Engineer: The target is an endonuclease NucS C-terminal domain-containing protein from an unclassified Methanoculleus.

Target sequence: MLELHLEDVIRRNFHQLFPDLEIVDKNQHYRTRDGTYIDIFCKHKQDDKYTVIELKRDKSPSSALIQLLDYMNQIMKEFNTDKVTGILICKEIDRRTKSALGAIQGNMPEGSNISVIEFNLKMEYSCM

Starting nanobody, numbered sequentially: QVQLVESGGGMVQPGGSLRLSCAASGFTFSKTAMSWVRRAPGKGPEWVSTISPKGILKSYADSVKGRFTISRDNAKNTLYLQMNSLKPEDTALYYCATAKGILSRDFQHWGQGTQVTVSS

Predicted complex (target, then binder):
Amino acid sequence: MLELHLEDVIRRNFHQLFPDLEIVDKNQHYRTRDGTYIDIFCKHKQDDKYTVIELKRDKSPSSALIQLLDYMNQIMKEFNTDKVTGILICKEIDRRTKSALGAIQGNMPEGSNISVIEFNLKMEYSCM
Amino acid sequence: QVQLVESGGGMVQPGGSLRLSCAASGFTFSKTAMSWVRRAPGKGPEWVSTISPKGILKSYADSVKGRFTISRDNAKNTLYLQMNSLKPEDTALYYCATAKGILSRDFQHWGQGTQVTVSS
């Protein structure tokens, strides 16, 4: 339930939050070739890059990072590109997940990264 | 004309806390992502934190995560940075800046900065 509310708020405010990105399927989760569903899948307005956004509040940050990596890899294969970035939106990231992300980030293709963004739903009630 | 005025800097011992403020005018603050950027002596600018226009999303540099909290009050057109557990390496001139979006590191407008000094 909480993830659905956050996802709706992000989707309704998407252009204000991520002005350089465009959601591929505005009204639904993107279904990959392998049959999985990505929370929010984007293309870059000015680049030949893709972005996968993973929203997690009730799963461990490490599980969410693993899912994000899996989805990014599926998009890389589907679109035959290594120019795929990831965004993990979570309330809080733990030390182990931050450490793992640091190790992975150093080995990613140039121009690709994973960003961690924290959410605060109390301040977003005005959007509702 | 965009104006950004930072305040709240000062000298503090390691482990201490400070709260920075940035008074904004000359643009629609509530529709603008805002960042804190710092410049240590002899160093180039280092991004610290960004907050989305309505405050729903926040991002932090790894070096400050868990110690610093960005916030905003759109009714007062004011950006804040709460800095806890300060370390000598946090010594810098701190600027608030307008950001294009939550992921942007391309800052259009900057204030004059407020000095933070962390030393024994």

Analyst: All structures and binding changes here are computed predictions, with nothing measured in a lab.

Engineer: Does glutamate in place of Lys54, in the nanobody's CDR2 loop, help or hurt?

Analyst: Neither, by prediction, so the starting design remains the incumbent. Lysine rests against target Cys127, while glutamate only grazes target Val9 and Leu17. Binder Leu103 gains contact with target Ser115, to no net benefit.

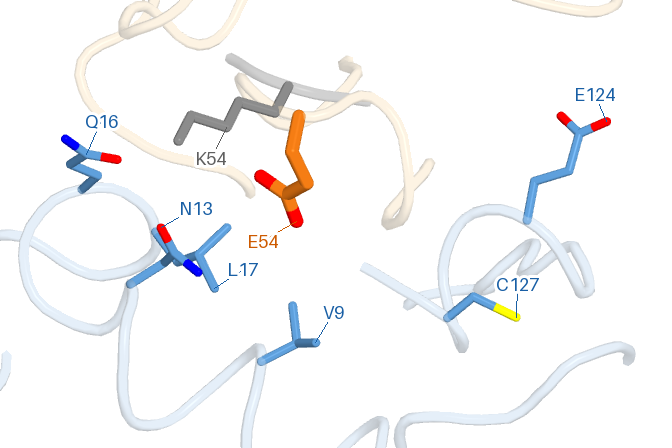
Glutamate (orange) in place of Lys54 (gray), with target residues including Val9, Leu17 and Cys127 in blue. Here and below, any dashes link polar atoms that lie close in one sampled model; the text goes by what most predictions agree on, which may be fewer bonds.

Engineer: Does arginine in place of Gly101, in CDR3, bring stronger binding?

Analyst: No, predicted binding weakens. Glycine brushes target Leu17 and Pro19, and with arginine the nanobody cannot be placed reliably. A long, charged side chain may not fit there.

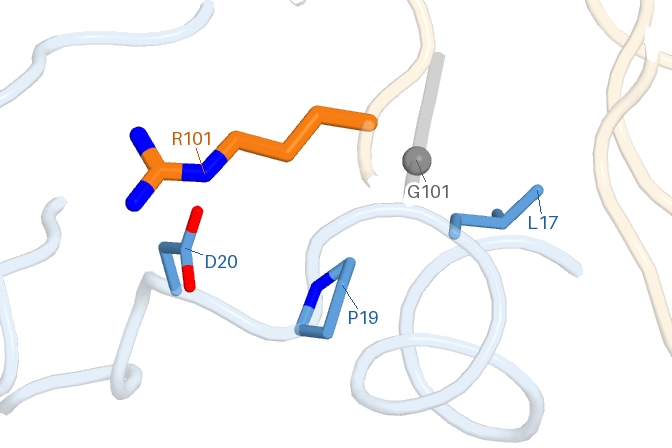
Arginine in place of Gly101, overlaid on the earlier pose near target Leu17, Pro19 and Asp20.

Engineer: Do tyrosine in place of Ile56 and phenylalanine in place of Leu103 make a weaker binder?

Analyst: Yes, weaker in the prediction. Ile56 touches target Val9 and shares a backbone hydrogen bond with Asn120, while Leu103 nestles against target Phe18, Ile87 and Ile117. The variant's pose is uncertain. The rings may be too bulky, but neither can be blamed alone.

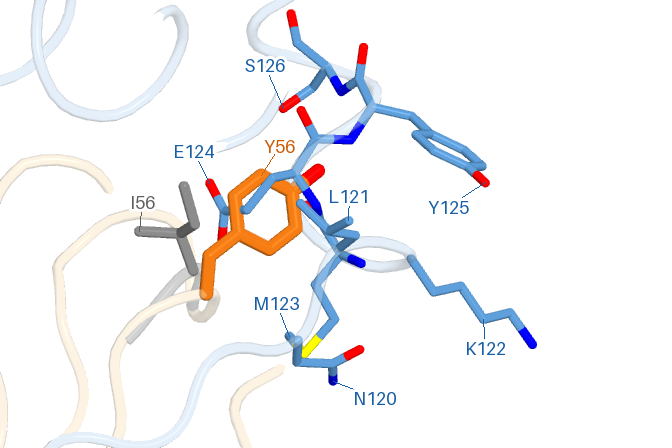
Tyrosine in place of Ile56, overlaid on the earlier pose beside target Asn120 through Ser126.

Engineer: Is tyrosine in place of Ser59, in CDR2, likely to make the binder stickier?

Analyst: Yes, it is predicted stickier and becomes the incumbent. Serine hardly reaches target Val116 and Ile117. Tyrosine lies against both and against Ser115, with which it also hydrogen-bonds. The ring probably covers surface that serine leaves open.

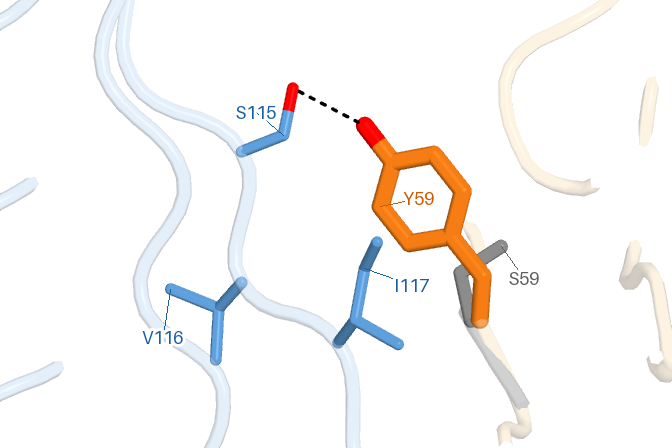
Tyrosine in place of Ser59, with target Ser115, Val116 and Ile117.

Engineer: Does tyrosine in place of Leu57 help or hurt?

Analyst: It hurts predicted binding badly. Leucine sits in a hydrophobic patch of target Leu17, Ile117 and Phe119, and the variant has no dependable pose. The patch may not accommodate a rigid ring with a polar tip.

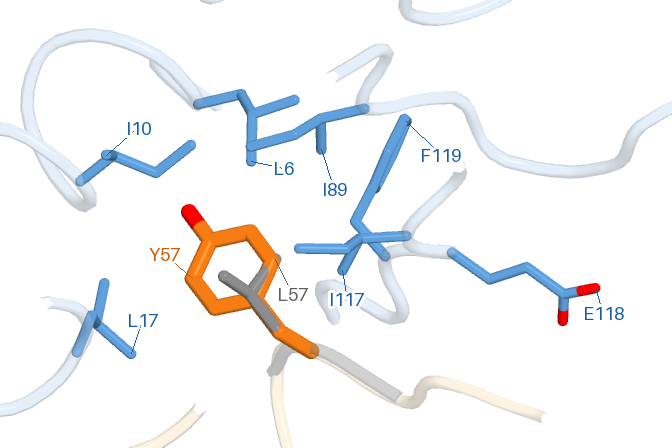
Tyrosine in place of Leu57, overlaid on the earlier pose near target Leu17, Ile117 and Phe119.

Engineer: Does tryptophan in place of Lys58 bring stronger binding than the incumbent's?

Analyst: Yes, stronger binding is predicted, and the mutation is kept. Lysine pairs its backbone with target Glu118. Tryptophan pairs with target Asn120 instead and presses against Asn120, Leu121 and Lys122, so its broad ring may stabilize a shifted pose.

In that pose, binder Lys54 gains a backbone hydrogen bond to target Gln16. Binder Ile56 loses its bond to target Asn120 but reaches Asn13, and binder Leu57 leaves target Leu17 and Ile117.

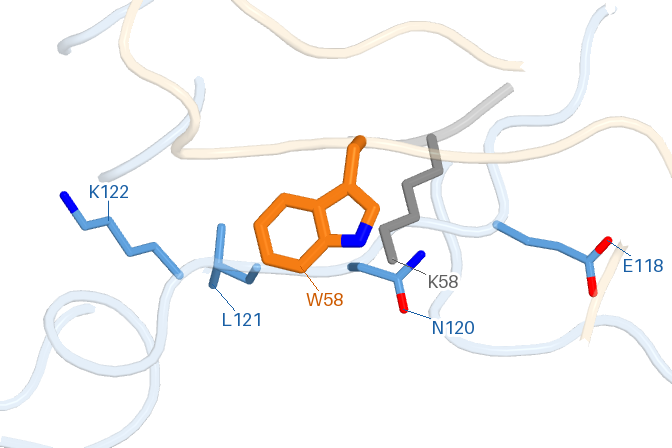
Tryptophan in place of Lys58, with target Glu118, Asn120, Leu121 and Lys122.

Engineer: Do lysine in place of Leu57 and proline in place of Tyr59 weaken the binder?

Analyst: Yes, it is modelled as far weaker. The original residues contact target Phe119 and Ile117 respectively, and no trustworthy pose replaces theirs. Lysine brings charge to a greasy surface and proline may distort the paired backbone, so either could be responsible.

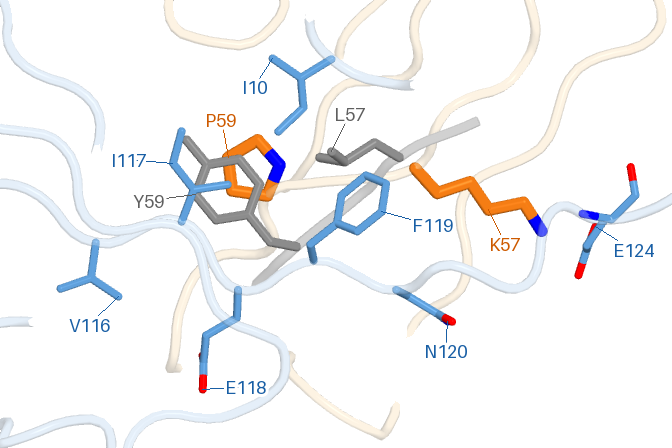
Lysine in place of Leu57 and proline in place of Tyr59, near target Ile117 and Phe119.

Engineer: Is methionine in place of Lys54 likely to make it stickier?

Analyst: No, it is expected to be far less sticky. Lysine leans on target Gln16 and makes a backbone hydrogen bond to it, whereas the variant's placement is unclear. Methionine could make the same bond, so the contacts don't explain the drop.

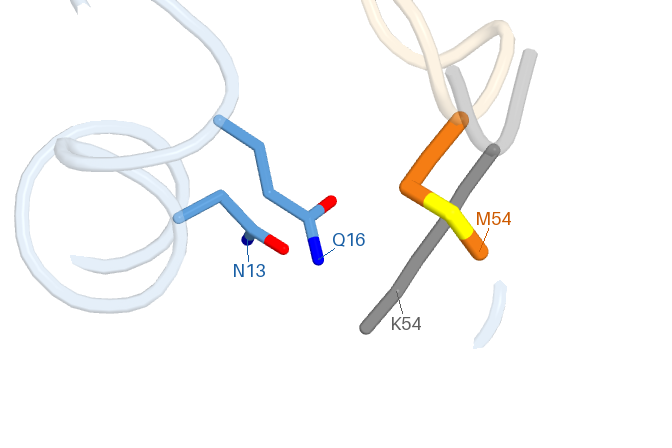
Methionine in place of Lys54, with target Asn13 and Gln16.

Engineer: With Trp58 present, does tyrosine in place of Leu57 help or hurt?

Analyst: It again hurts severely in the prediction. Leucine now rests only on target Phe119, yet tyrosine still leaves the pose unresolved. The shift apparently makes the site no more welcoming to this ring.

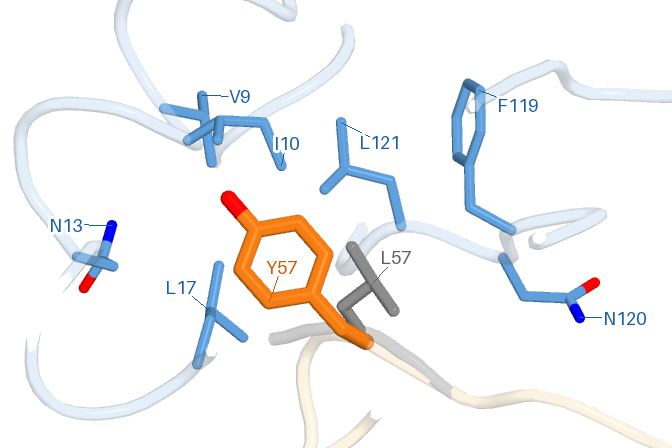
Tyrosine in place of Leu57, overlaid on the earlier pose near target Phe119, Asn120 and Leu121.

Engineer: Does valine in place of Ile102, in CDR3, strengthen binding?

Analyst: No, computed binding weakens sharply. Both residues pair backbones with target Leu17 and touch Leu17 and Phe18. Valine, one carbon smaller, may fill the space less well, but the contacts show no cause.

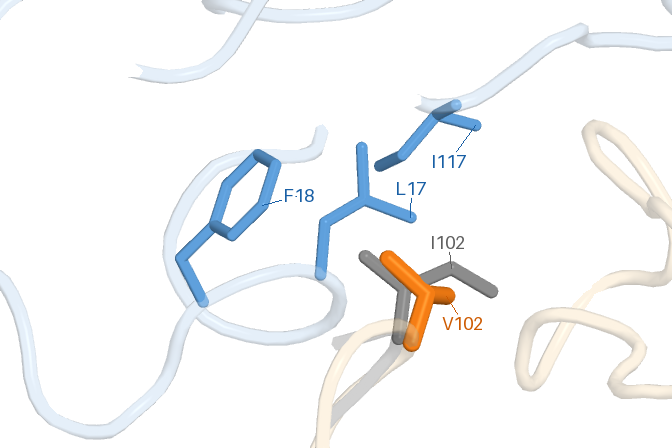
Valine in place of Ile102, with target Leu17, Phe18 and Ile117.

Engineer: Does phenylalanine in place of Tyr59 make a weaker binder?

Analyst: No, predicted binding is about unchanged, and the incumbent keeps tyrosine. Phenylalanine retains target Ile117 and adds Phe119, suggesting the hydroxyl is dispensable in this pose. Meanwhile target Gln16 passes from binder Lys54 to Lys31 and Ala33, and binder Ile56 loses target Asn13.

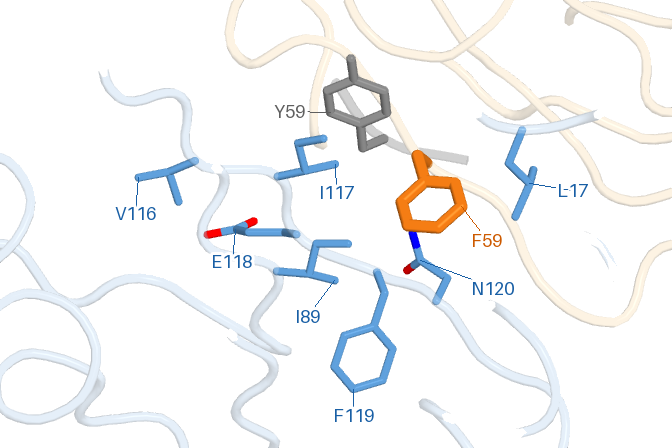
Phenylalanine in place of Tyr59, near target Ile117 and Phe119.

Engineer: Is arginine in place of Ile56 likely to make the nanobody stickier?

Analyst: No, it is predicted to be much less sticky. Isoleucine fits against target Asn13 and Tyr125 and pairs backbones with Lys122. Arginine yields no convincing pose, perhaps because the site suits a compact, nonpolar group.

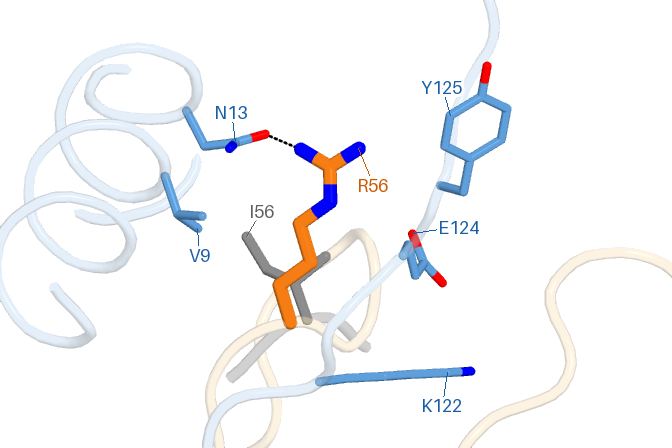
Arginine in place of Ile56, near target Asn13, Lys122 and Tyr125.

Engineer: Does tyrosine in place of Trp58 help or hurt?

Analyst: It hurts modelled binding greatly. The backbone pairing slips from target Asn120 back to Glu118, and tyrosine lies along Glu118, Phe119 and Asn120. Binder Ile56 and Leu57 recover earlier contacts, while Pro53 and Lys54 lose target Gln16. The smaller ring seems unable to hold the shifted pose.

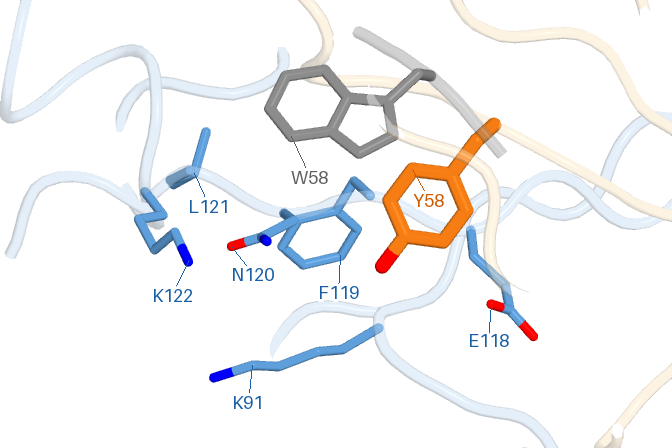
Tyrosine in place of Trp58, beside target Glu118 through Lys122.

Engineer: Does phenylalanine in place of Leu57 bring stronger binding?

Analyst: No, predicted binding falls steeply. Leucine's contact with target Phe119 gives way to an uncertain pose. Phenylalanine has no hydroxyl, so ring size or shape is probably the trouble with tyrosine too.

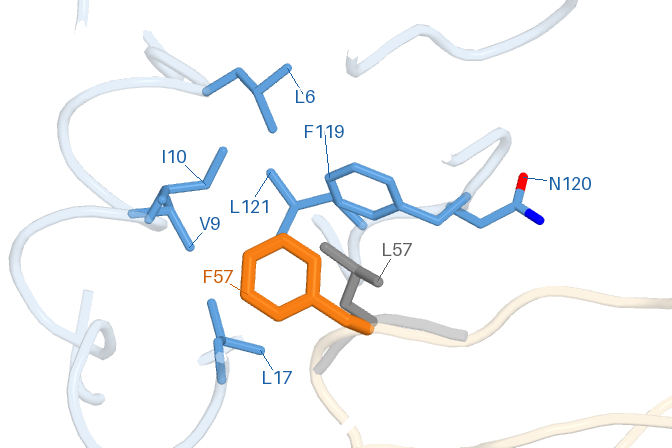
Phenylalanine in place of Leu57, near target Leu17, Phe119 and Leu121.

Engineer: Does valine in place of Ile56 weaken the binder?

Analyst: Yes, it is computed to be far weaker. The backbone bond with target Lys122 survives, but packing against target Asn13 and Tyr125 disappears. Valine seems too short to reach them.

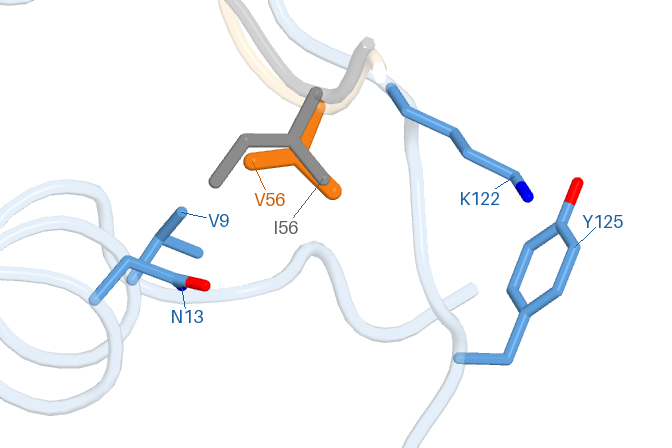
Valine in place of Ile56, with target Val9, Asn13, Lys122 and Tyr125.

Engineer: Are serine in place of Gly101 and tyrosine in place of Phe107 likely to make it stickier?

Analyst: Yes, this CDR3 variant is predicted stickier and becomes the incumbent. Serine settles against target Pro19, which glycine only skims, although binder Leu103 loses target Phe18. Neither residue at 107 contacts the target consistently, but an indirect effect is possible, so the credit belongs to the pair.

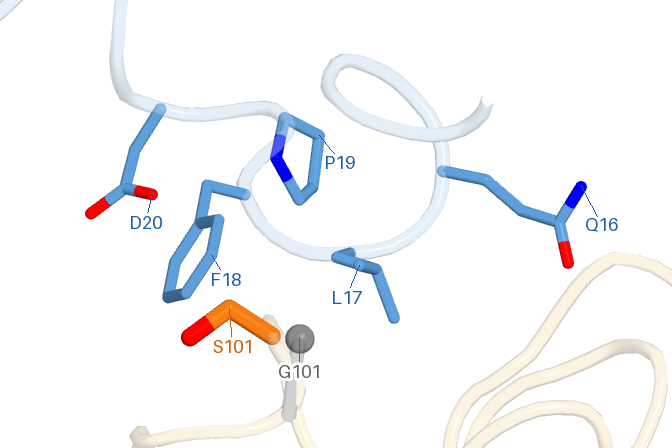
Serine in place of Gly101, beside target Gln16 through Asp20.

Engineer: Do leucine in place of Ile56 and tyrosine in place of Leu103 help or hurt?

Analyst: They hurt, by prediction. Leu56 keeps target Asn13 and the backbone bond, but trades target Leu17 and Tyr125 for packing against Val9, Leu121 and Lys122. Tyr103 keeps target Ile87, exchanges Ser115 and Ile117 for Phe18, Asp20 and Leu21, and hydrogen-bonds to Asp20. The new contacts evidently don't compensate, though neither mutation can be singled out.

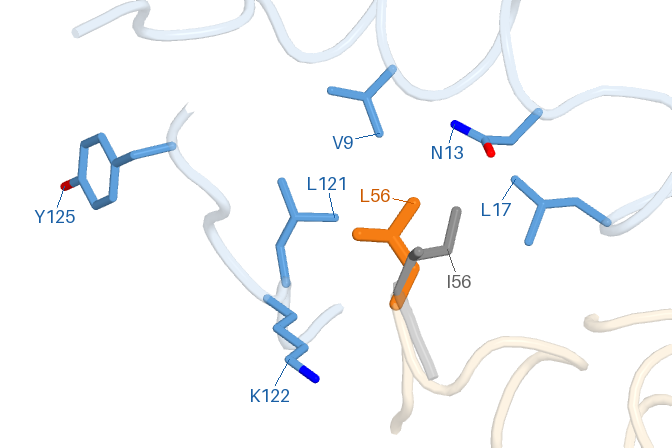
Leucine in place of Ile56, near target Val9, Asn13, Lys122 and Tyr125.

Engineer: Which design comes out best?

Analyst: The one carrying Trp58, Tyr59, Ser101 and Tyr107. It is predicted to bind far better than the start, with moderate confidence in its interface.

Final sequence: QVQLVESGGGMVQPGGSLRLSCAASGFTFSKTAMSWVRRAPGKGPEWVSTISPKGILWYYADSVKGRFTISRDNAKNTLYLQMNSLKPEDTALYYCATAKSILSRDYQHWGQGTQVTVSS

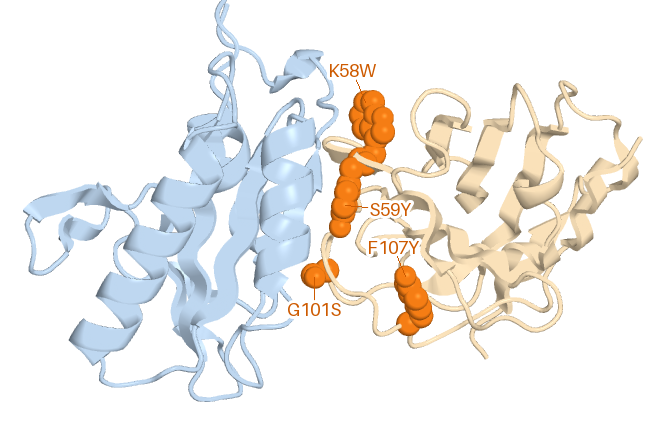
The final complex, with the target pale blue, the binder pale orange and the mutated side chains as orange spheres.

Engineer: What does this target want from a binder?

Analyst: The predictions favor a CDR2 that pairs backbones with target Asn120 and Lys122 and carries closely fitted, largely nonpolar side chains. That means isoleucine at 56, leucine at 57 against target Phe119, tryptophan at 58, and tyrosine or phenylalanine at 59 over target Ile117. Binder Lys54 is preferred to methionine beside target Gln16.

In CDR3, they favor Ile102 against target Leu17 and Phe18, Leu103 against target Ile87 and Ile117, and Ser101 together with Tyr107. Framework Asp62 and Lys65 form modelled salt bridges with target Lys98 and Glu118 respectively, though each also sits near a like charge and no variant tests them.

They argue against aromatic rings at 57, arginine at 56 or 101, trimming Ile56 or Ile102 to valine, and shrinking Trp58 to tyrosine.